Designing a nanobody against a Bacteroidota glyoxalase superfamily protein

The target is a glyoxalase/bleomycin resistance protein/dioxygenase superfamily protein from Bacteroidota.

Target sequence: MTFRYARHTTDLKRIEKFYTEIVGLQKLGSFEAHEEYDGIFLGIPGLDWHLEFTVSPEKPHSKFDEDDILVFYKDSPAELASMRSIIERHHIPFETPKNPYWSRYGLMISDPDGYKIMFALKHQS

Starting nanobody, numbered sequentially along the chain: QVQLQESGGGLVQAGGSLRLSCAASGTSVSEINMGWYRQAPGKEREFVAAITSDGIKIYADSVKGRFTISRDNAKNTVYLQMNSLKPEDTAVYYCAVAKDYASIFHNAAYWGQGTQVTVSS

A model of the two together, with the target as the first chain:
Amino acid sequence: MTFRYARHTTDLKRIEKFYTEIVGLQKLGSFEAHEEYDGIFLGIPGLDWHLEFTVSPEKPHSKFDEDDILVFYKDSPAELASMRSIIERHHIPFETPKNPYWSRYGLMISDPDGYKIMFALKHQS
Amino acid sequence: QVQLQESGGGLVQAGGSLRLSCAASGTSVSEINMGWYRQAPGKEREFVAAITSDGIKIYADSVKGRFTISRDNAKNTVYLQMNSLKPEDTAVYYCAVAKDYASIFHNAAYWGQGTQVTVSS
């Protein structure tokens, strides 16, 4: 099964910088001027999923709920600790999840558009 | 049975141009996603450009602005126009089918045999 998450945004360079420098994704490709849309694809080569962000002349109209979360699982406590260090080095504030389920499982931040991003351990015991 | 055949490779000086062709049989290029990929000696194969069935043209950053993908449905052929070539573009170039939109960046199928592009300084 393959997966694609597509979202409208206002600034592709700002989104790209966040998801590559903080989240650790790679820019897989981009397109320009397809029916007035520009877009970028962010992911990890070899995995069956990616994020897609687009801009158009019209601004995004979507609203998000504080419980709308993208979760990136890390394989080890060491990888999660490395993620914490990256986030702190970039001076990005950690946030408290609204759903208390998430408060004990990882790190929450907002992306440049205010959407919630969670980094959590893949295996919890 | 889907078969793809690349052609148009060769030796070219830096700053020059080449046009690669990918002739398809056993499927219609208008109904599938088609991609160009390249592999330099000692490196993993990497995505270059793709054209989706609905006509979206997608490029890797390393080639954006220099390469153009296109499709000729009547000839059942996809093209890669390569301008402003650099020594870093030296590789074997492959075309392939991406079964779905997400597969464009890796899990492509029905690989052609490849065509060598060599860019001299």

All structures and outcomes here are computed predictions, not experimental measurements.

The first round makes the replacement S103I in the binder's CDR3, and the variant is inferior by the score to the starting design, which remains the reference. S103 has no steady target contact, and with isoleucine the nanobody cannot be placed confidently. No lost contact explains this, though a branched side chain may disturb the loop.

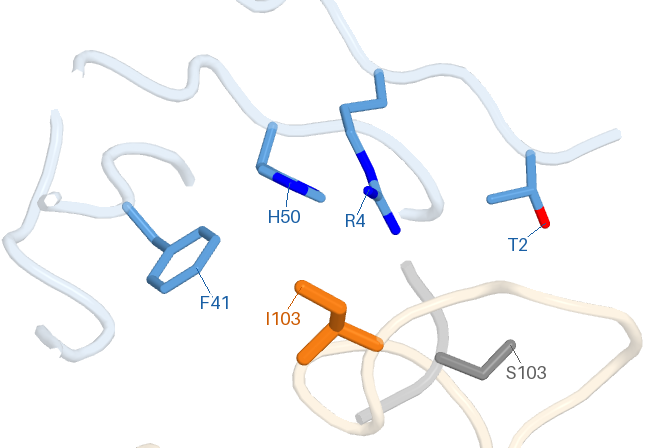
S103I near target T2, R4, F41 and H50, with the old side chain gray, the new one orange and target residues blue. Throughout, dashed lines are the polar contacts of just the one model drawn; the discussion ignores those that don't recur across predictions.

Round two, H106S in CDR3, is far superior by the score and becomes the reference. Histidine lies against target loop residues G46 and L47, hydrogen bonding to D48 and the L47 backbone. Serine touches all three and retains a bond to D48, while binder F105 gains a backbone-to-backbone hydrogen bond with target G46. The smaller side chain probably lets the two main chains draw together.

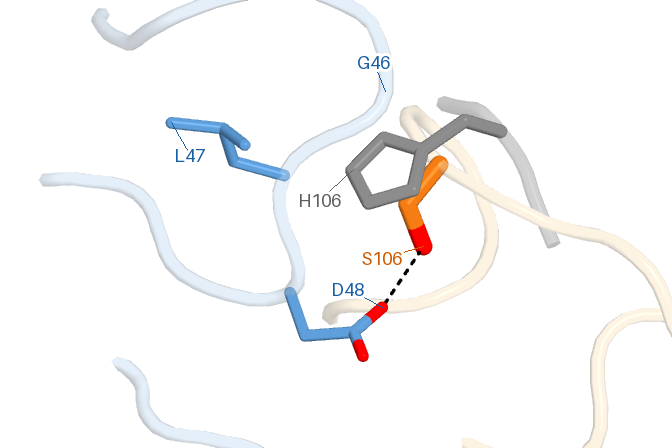
H106S beside target G46, L47 and D48.

With I104Y, also in CDR3, the score is about level, and the reference stands. I104 makes no steady contact, and tyrosine only grazes target R4. Meanwhile binder D100 loses its packing against target T2, and binder Y101 against target R4 and F41, at no evident net cost.

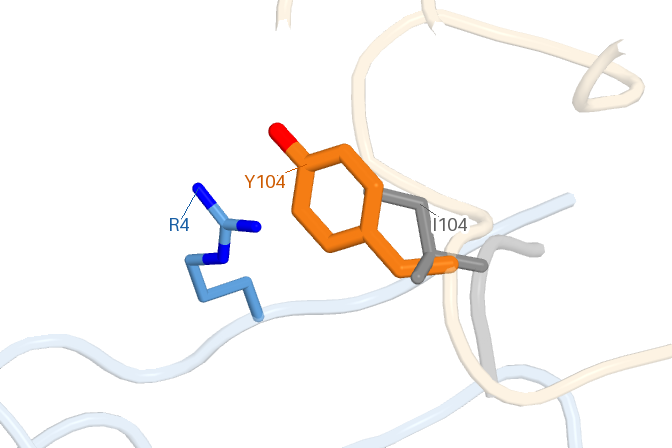
I104Y near target R4.

Round four combines G55L and I56M in CDR2 with S106G in CDR3. The result is superior by the score, and all three enter the reference. Position 55 skims target H34 before and after, and methionine covers target F31 and H34 as isoleucine does. Glycine gives up serine's hydrogen bond and only brushes the target loop, but binder N107 gains a backbone hydrogen bond to target D48. Binder D54 also gains a hydrogen bond to target H34, while nearing the like charge of target E35. The new bonds may account for the gain, but no single replacement can be credited.

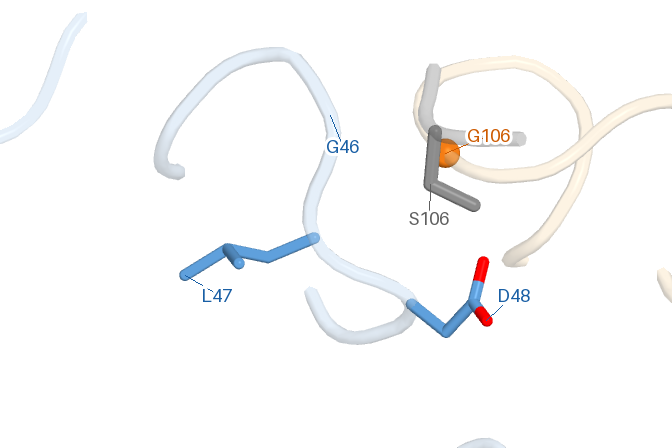
S106G beside target G46, L47 and D48.

Tried on this new reference, I104Y is comparable by the score and is not kept. Unlike isoleucine, the tyrosine now rests on target R4 and F41, and the backbone of binder A102 bonds to R4. However, binder D100 loses its hold on target T2, and binder Y101 leaves R4. The contacts seem to be traded rather than added.

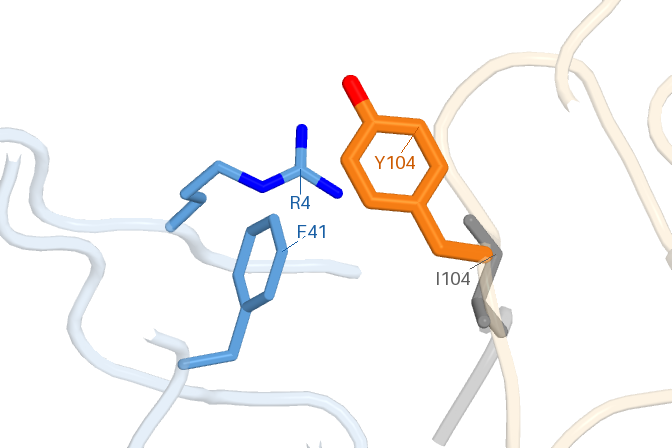
I104Y with target R4 and F41.

The CDR3 replacement Y101M proves superior by the score and is carried forward. In the reference, Y101 lies against target R4 alone, whereas methionine reaches both R4 and F41. A flexible, nonpolar chain plausibly fits better than a rigid ring between the arginine's aliphatic stem and the phenylalanine.

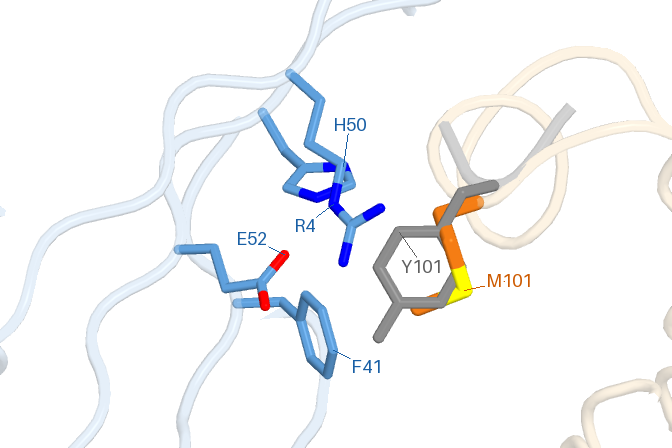
Y101M among target R4, F41, H50 and E52.

Round seven makes F105L in CDR3, which is far inferior by the score, so phenylalanine stays. F105 contacts target L28, F41 and H50 and bonds through its backbone to target G46. Leucine keeps only F41 and H50, and binder N107 loses its packing and backbone bond to target D48. The ring appears both to fill this patch and to hold the neighboring backbone in place.

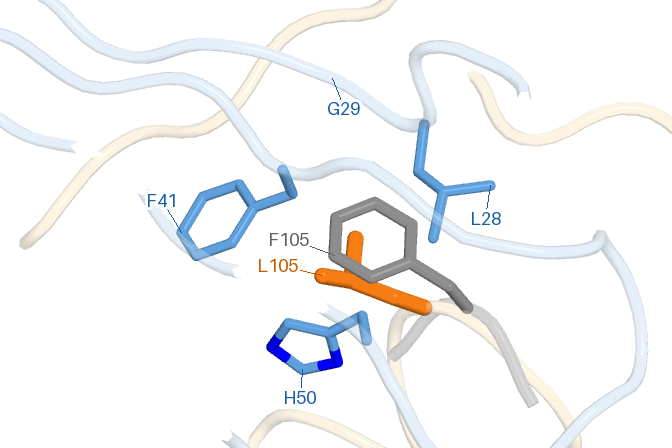
F105L with target L28, G29, F41 and H50.

In CDR2, I58L is inferior by the score and is set aside. Isoleucine sits on target G29 and F41, while leucine touches only F41. Because the two are isomers, the difference points to shape: branching near the backbone may suit the shallow surface over a glycine.

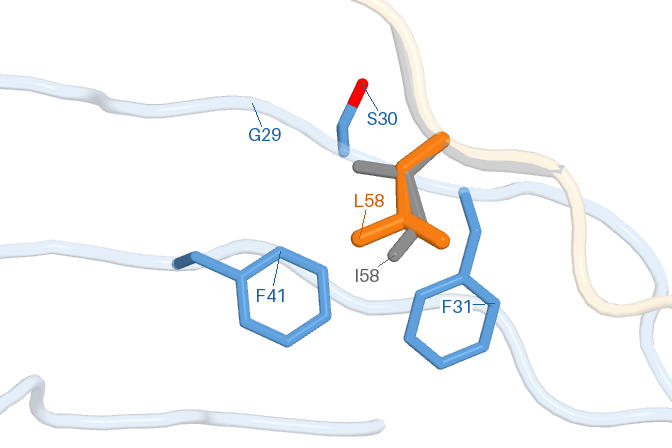
I58L facing target G29, S30, F31 and F41.

Round nine joins I58M in CDR2 to A102Y and G106V in CDR3, and by the score it is far inferior to the reference. No reliable pose remains to compare with the old contacts, those of I58 with target G29 and F41, A102 with target T2, and G106 lightly with the target loop. Any of the three could be responsible, and none is kept.

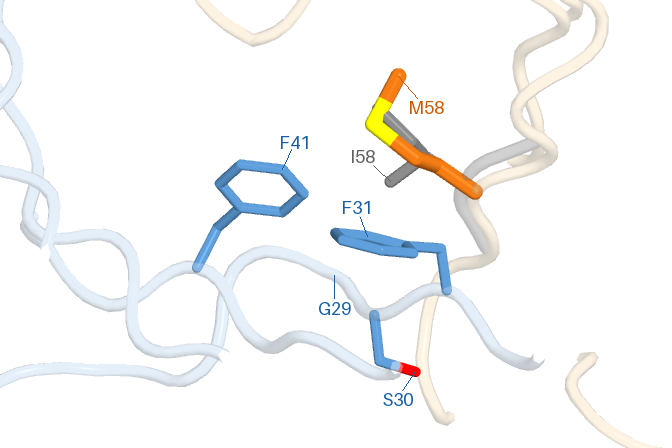
I58M facing target G29, S30, F31 and F41.

Together, M56Y in CDR2 and D100S and G106R in CDR3 are also far inferior by the score, and are discarded. They replace the methionine lying on target F31 and H34, the aspartate bonded to target T2, and the glycine beside the target loop. The modelled complex becomes uncertain, so added bulk cannot be separated from the loss of the aspartate.

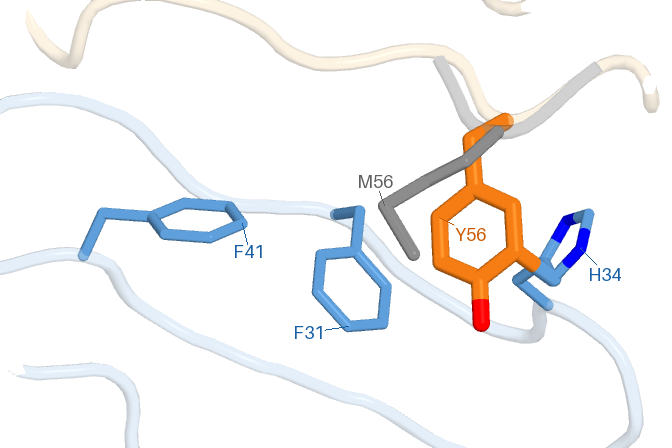
M56Y near target F31, H34 and F41.

On its own, G106P in CDR3 is inferior by the score, and glycine remains. Proline presses on target G46, which glycine only brushes, but the backbone bonds from binder F105 to target G46 and from binder N107 to target D48 disappear. Binder D100 also stops packing against target T2. Proline's constrained backbone probably prevents the loop shape these contacts need.

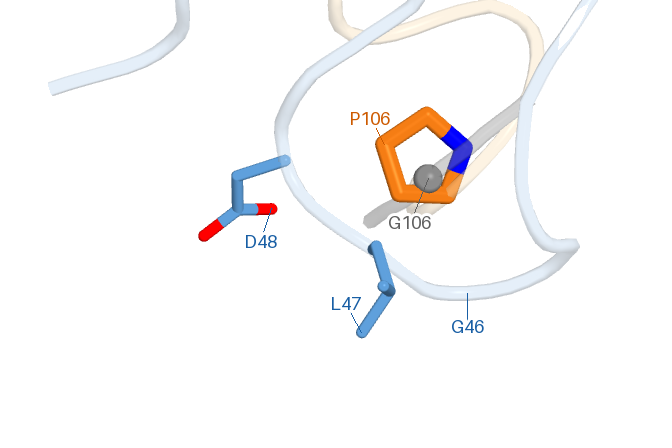
G106P beside target G46, L47 and D48.

Round twelve, Y59L in CDR2, leaves the score essentially unchanged and the reference in place. Both residues form the same backbone-to-backbone hydrogen bond with target S30. Such pairing with a target strand uses only main-chain atoms, which likely explains the tolerance.

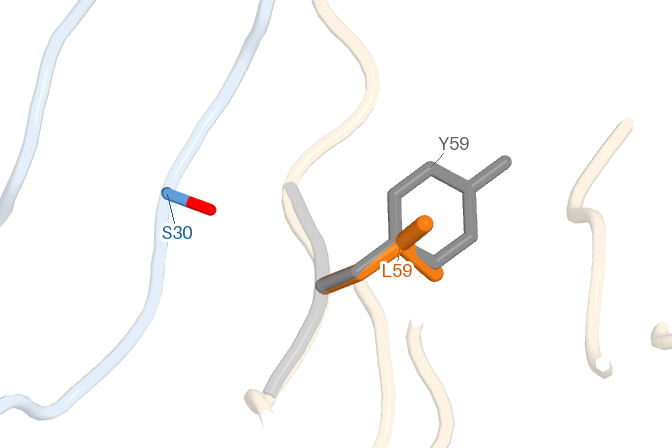
Y59L alongside target S30.

Placing a ring in CDR2 with I58F gives a variant far inferior by the score, and it is dropped. Isoleucine's fit on target G29 and F41 gives way to an uncertain pose. Phenylalanine is hydrophobic too, so its size or shape is the likelier problem.

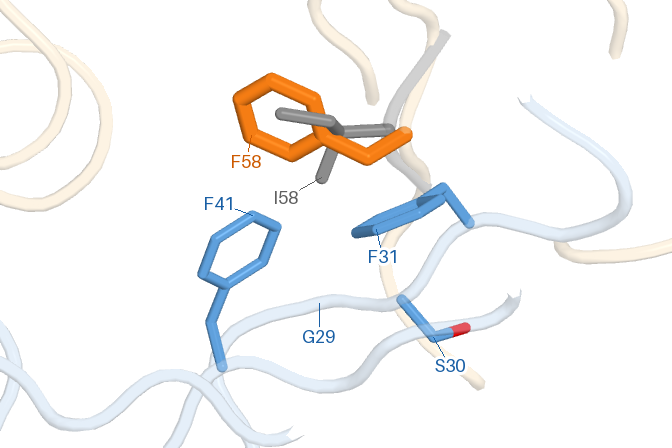
I58F facing target G29, S30, F31 and F41.

The CDR2 replacement L55Y is on a par with the reference by the score, and leucine is retained. Either side chain makes only glancing contact with target H34, suggesting a position at the rim with room to spare.

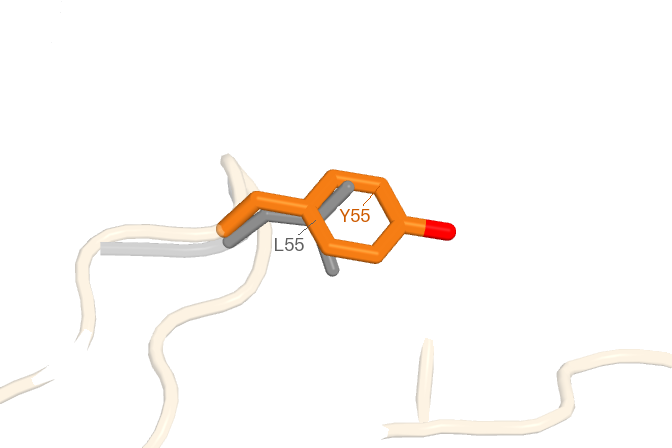
L55Y, with no target residue close enough to be drawn.

Round fifteen brings together D54A and I58N in CDR2 and N107S in CDR3. It is far inferior by the score, and the reference holds. The replacements remove side chains that hydrogen bond to target H34 and D48, and put a polar amide where isoleucine meets target G29 and F41. Each could be costly, but the variant has no dependable pose and the effects cannot be separated.

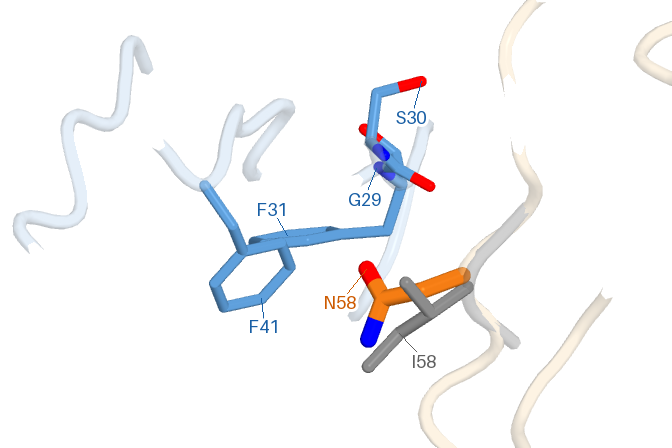
I58N, with the variant laid onto the earlier design's pose, near target G29, S30, F31 and F41.

By the score, G106L in CDR3 is inferior, and it is not adopted. Leucine lies against target P45 and G46, making more direct contact than glycine, yet binder N107 loses its backbone bond and packing with target D48. As with proline, contact at position 106 seems to come at a neighbor's expense.

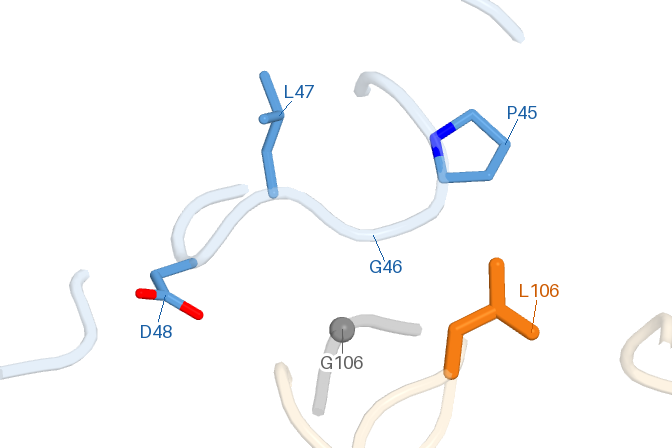
G106L beside target P45, G46, L47 and D48.

Round seventeen makes I58Y in CDR2, which is far inferior by the score and leaves the reference unchanged. Where isoleucine rests on target G29 and F41, tyrosine yields no trustworthy placement. This echoes phenylalanine and suggests that the site lacks room for a ring.

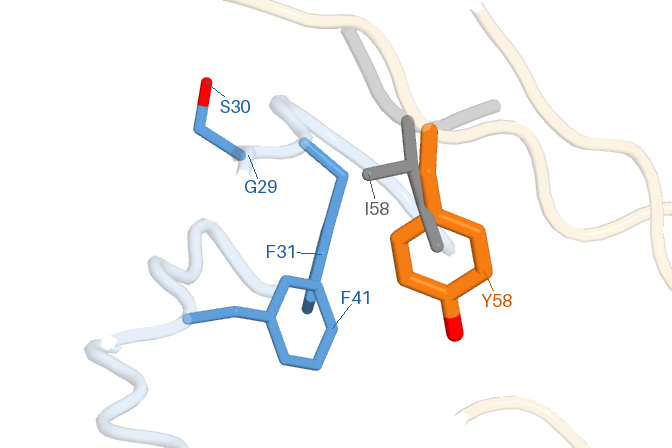
I58Y facing target G29, S30, F31 and F41.

The best design overall is the reference set in round six, which differs from the start by G55L, I56M, Y101M and H106G. It is far superior to the start by the score, and its interface is predicted with confidence.

Final sequence: QVQLQESGGGLVQAGGSLRLSCAASGTSVSEINMGWYRQAPGKEREFVAAITSDLMKIYADSVKGRFTISRDNAKNTVYLQMNSLKPEDTAVYYCAVAKDMASIFGNAAYWGQGTQVTVSS

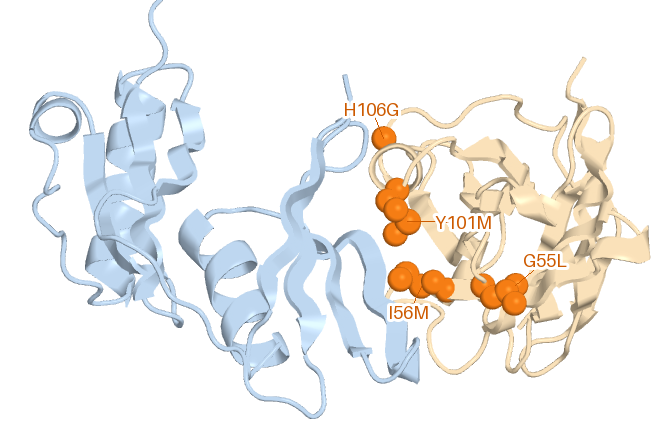
The whole final complex, with the target pale blue, the binder pale orange and side chains that differ from the start as orange spheres.

The predictions favor a binder that surrounds target F41 with nonpolar side chains of particular shapes: isoleucine at 58, which also covers target G29; methionine at 101, which also meets target R4; and phenylalanine at 105, which extends to target L28 and H50. They also favor a small residue at 106, with the backbones of binder F105 and N107 bonded to target G46 and D48. Serine's advantage over histidine there is shown in isolation, whereas glycine is favored as part of a combination.

Around this center, the modelled interface pairs binder D54 with target H34, binder M56 with target F31 and H34, and binder D100 and A102 with target T2. The backbone of binder residue 59 bonds to target S30, and framework residues D61 and K64 form salt bridges with target K27 and E32. The individual worth of these contacts is untested.

The single replacements tried at binder positions 55, 59 and 104 make little computed difference. The predictions argue against leucine or an aromatic ring at 58, isoleucine at 103, leucine at 105, and proline or a bulky side chain at 106.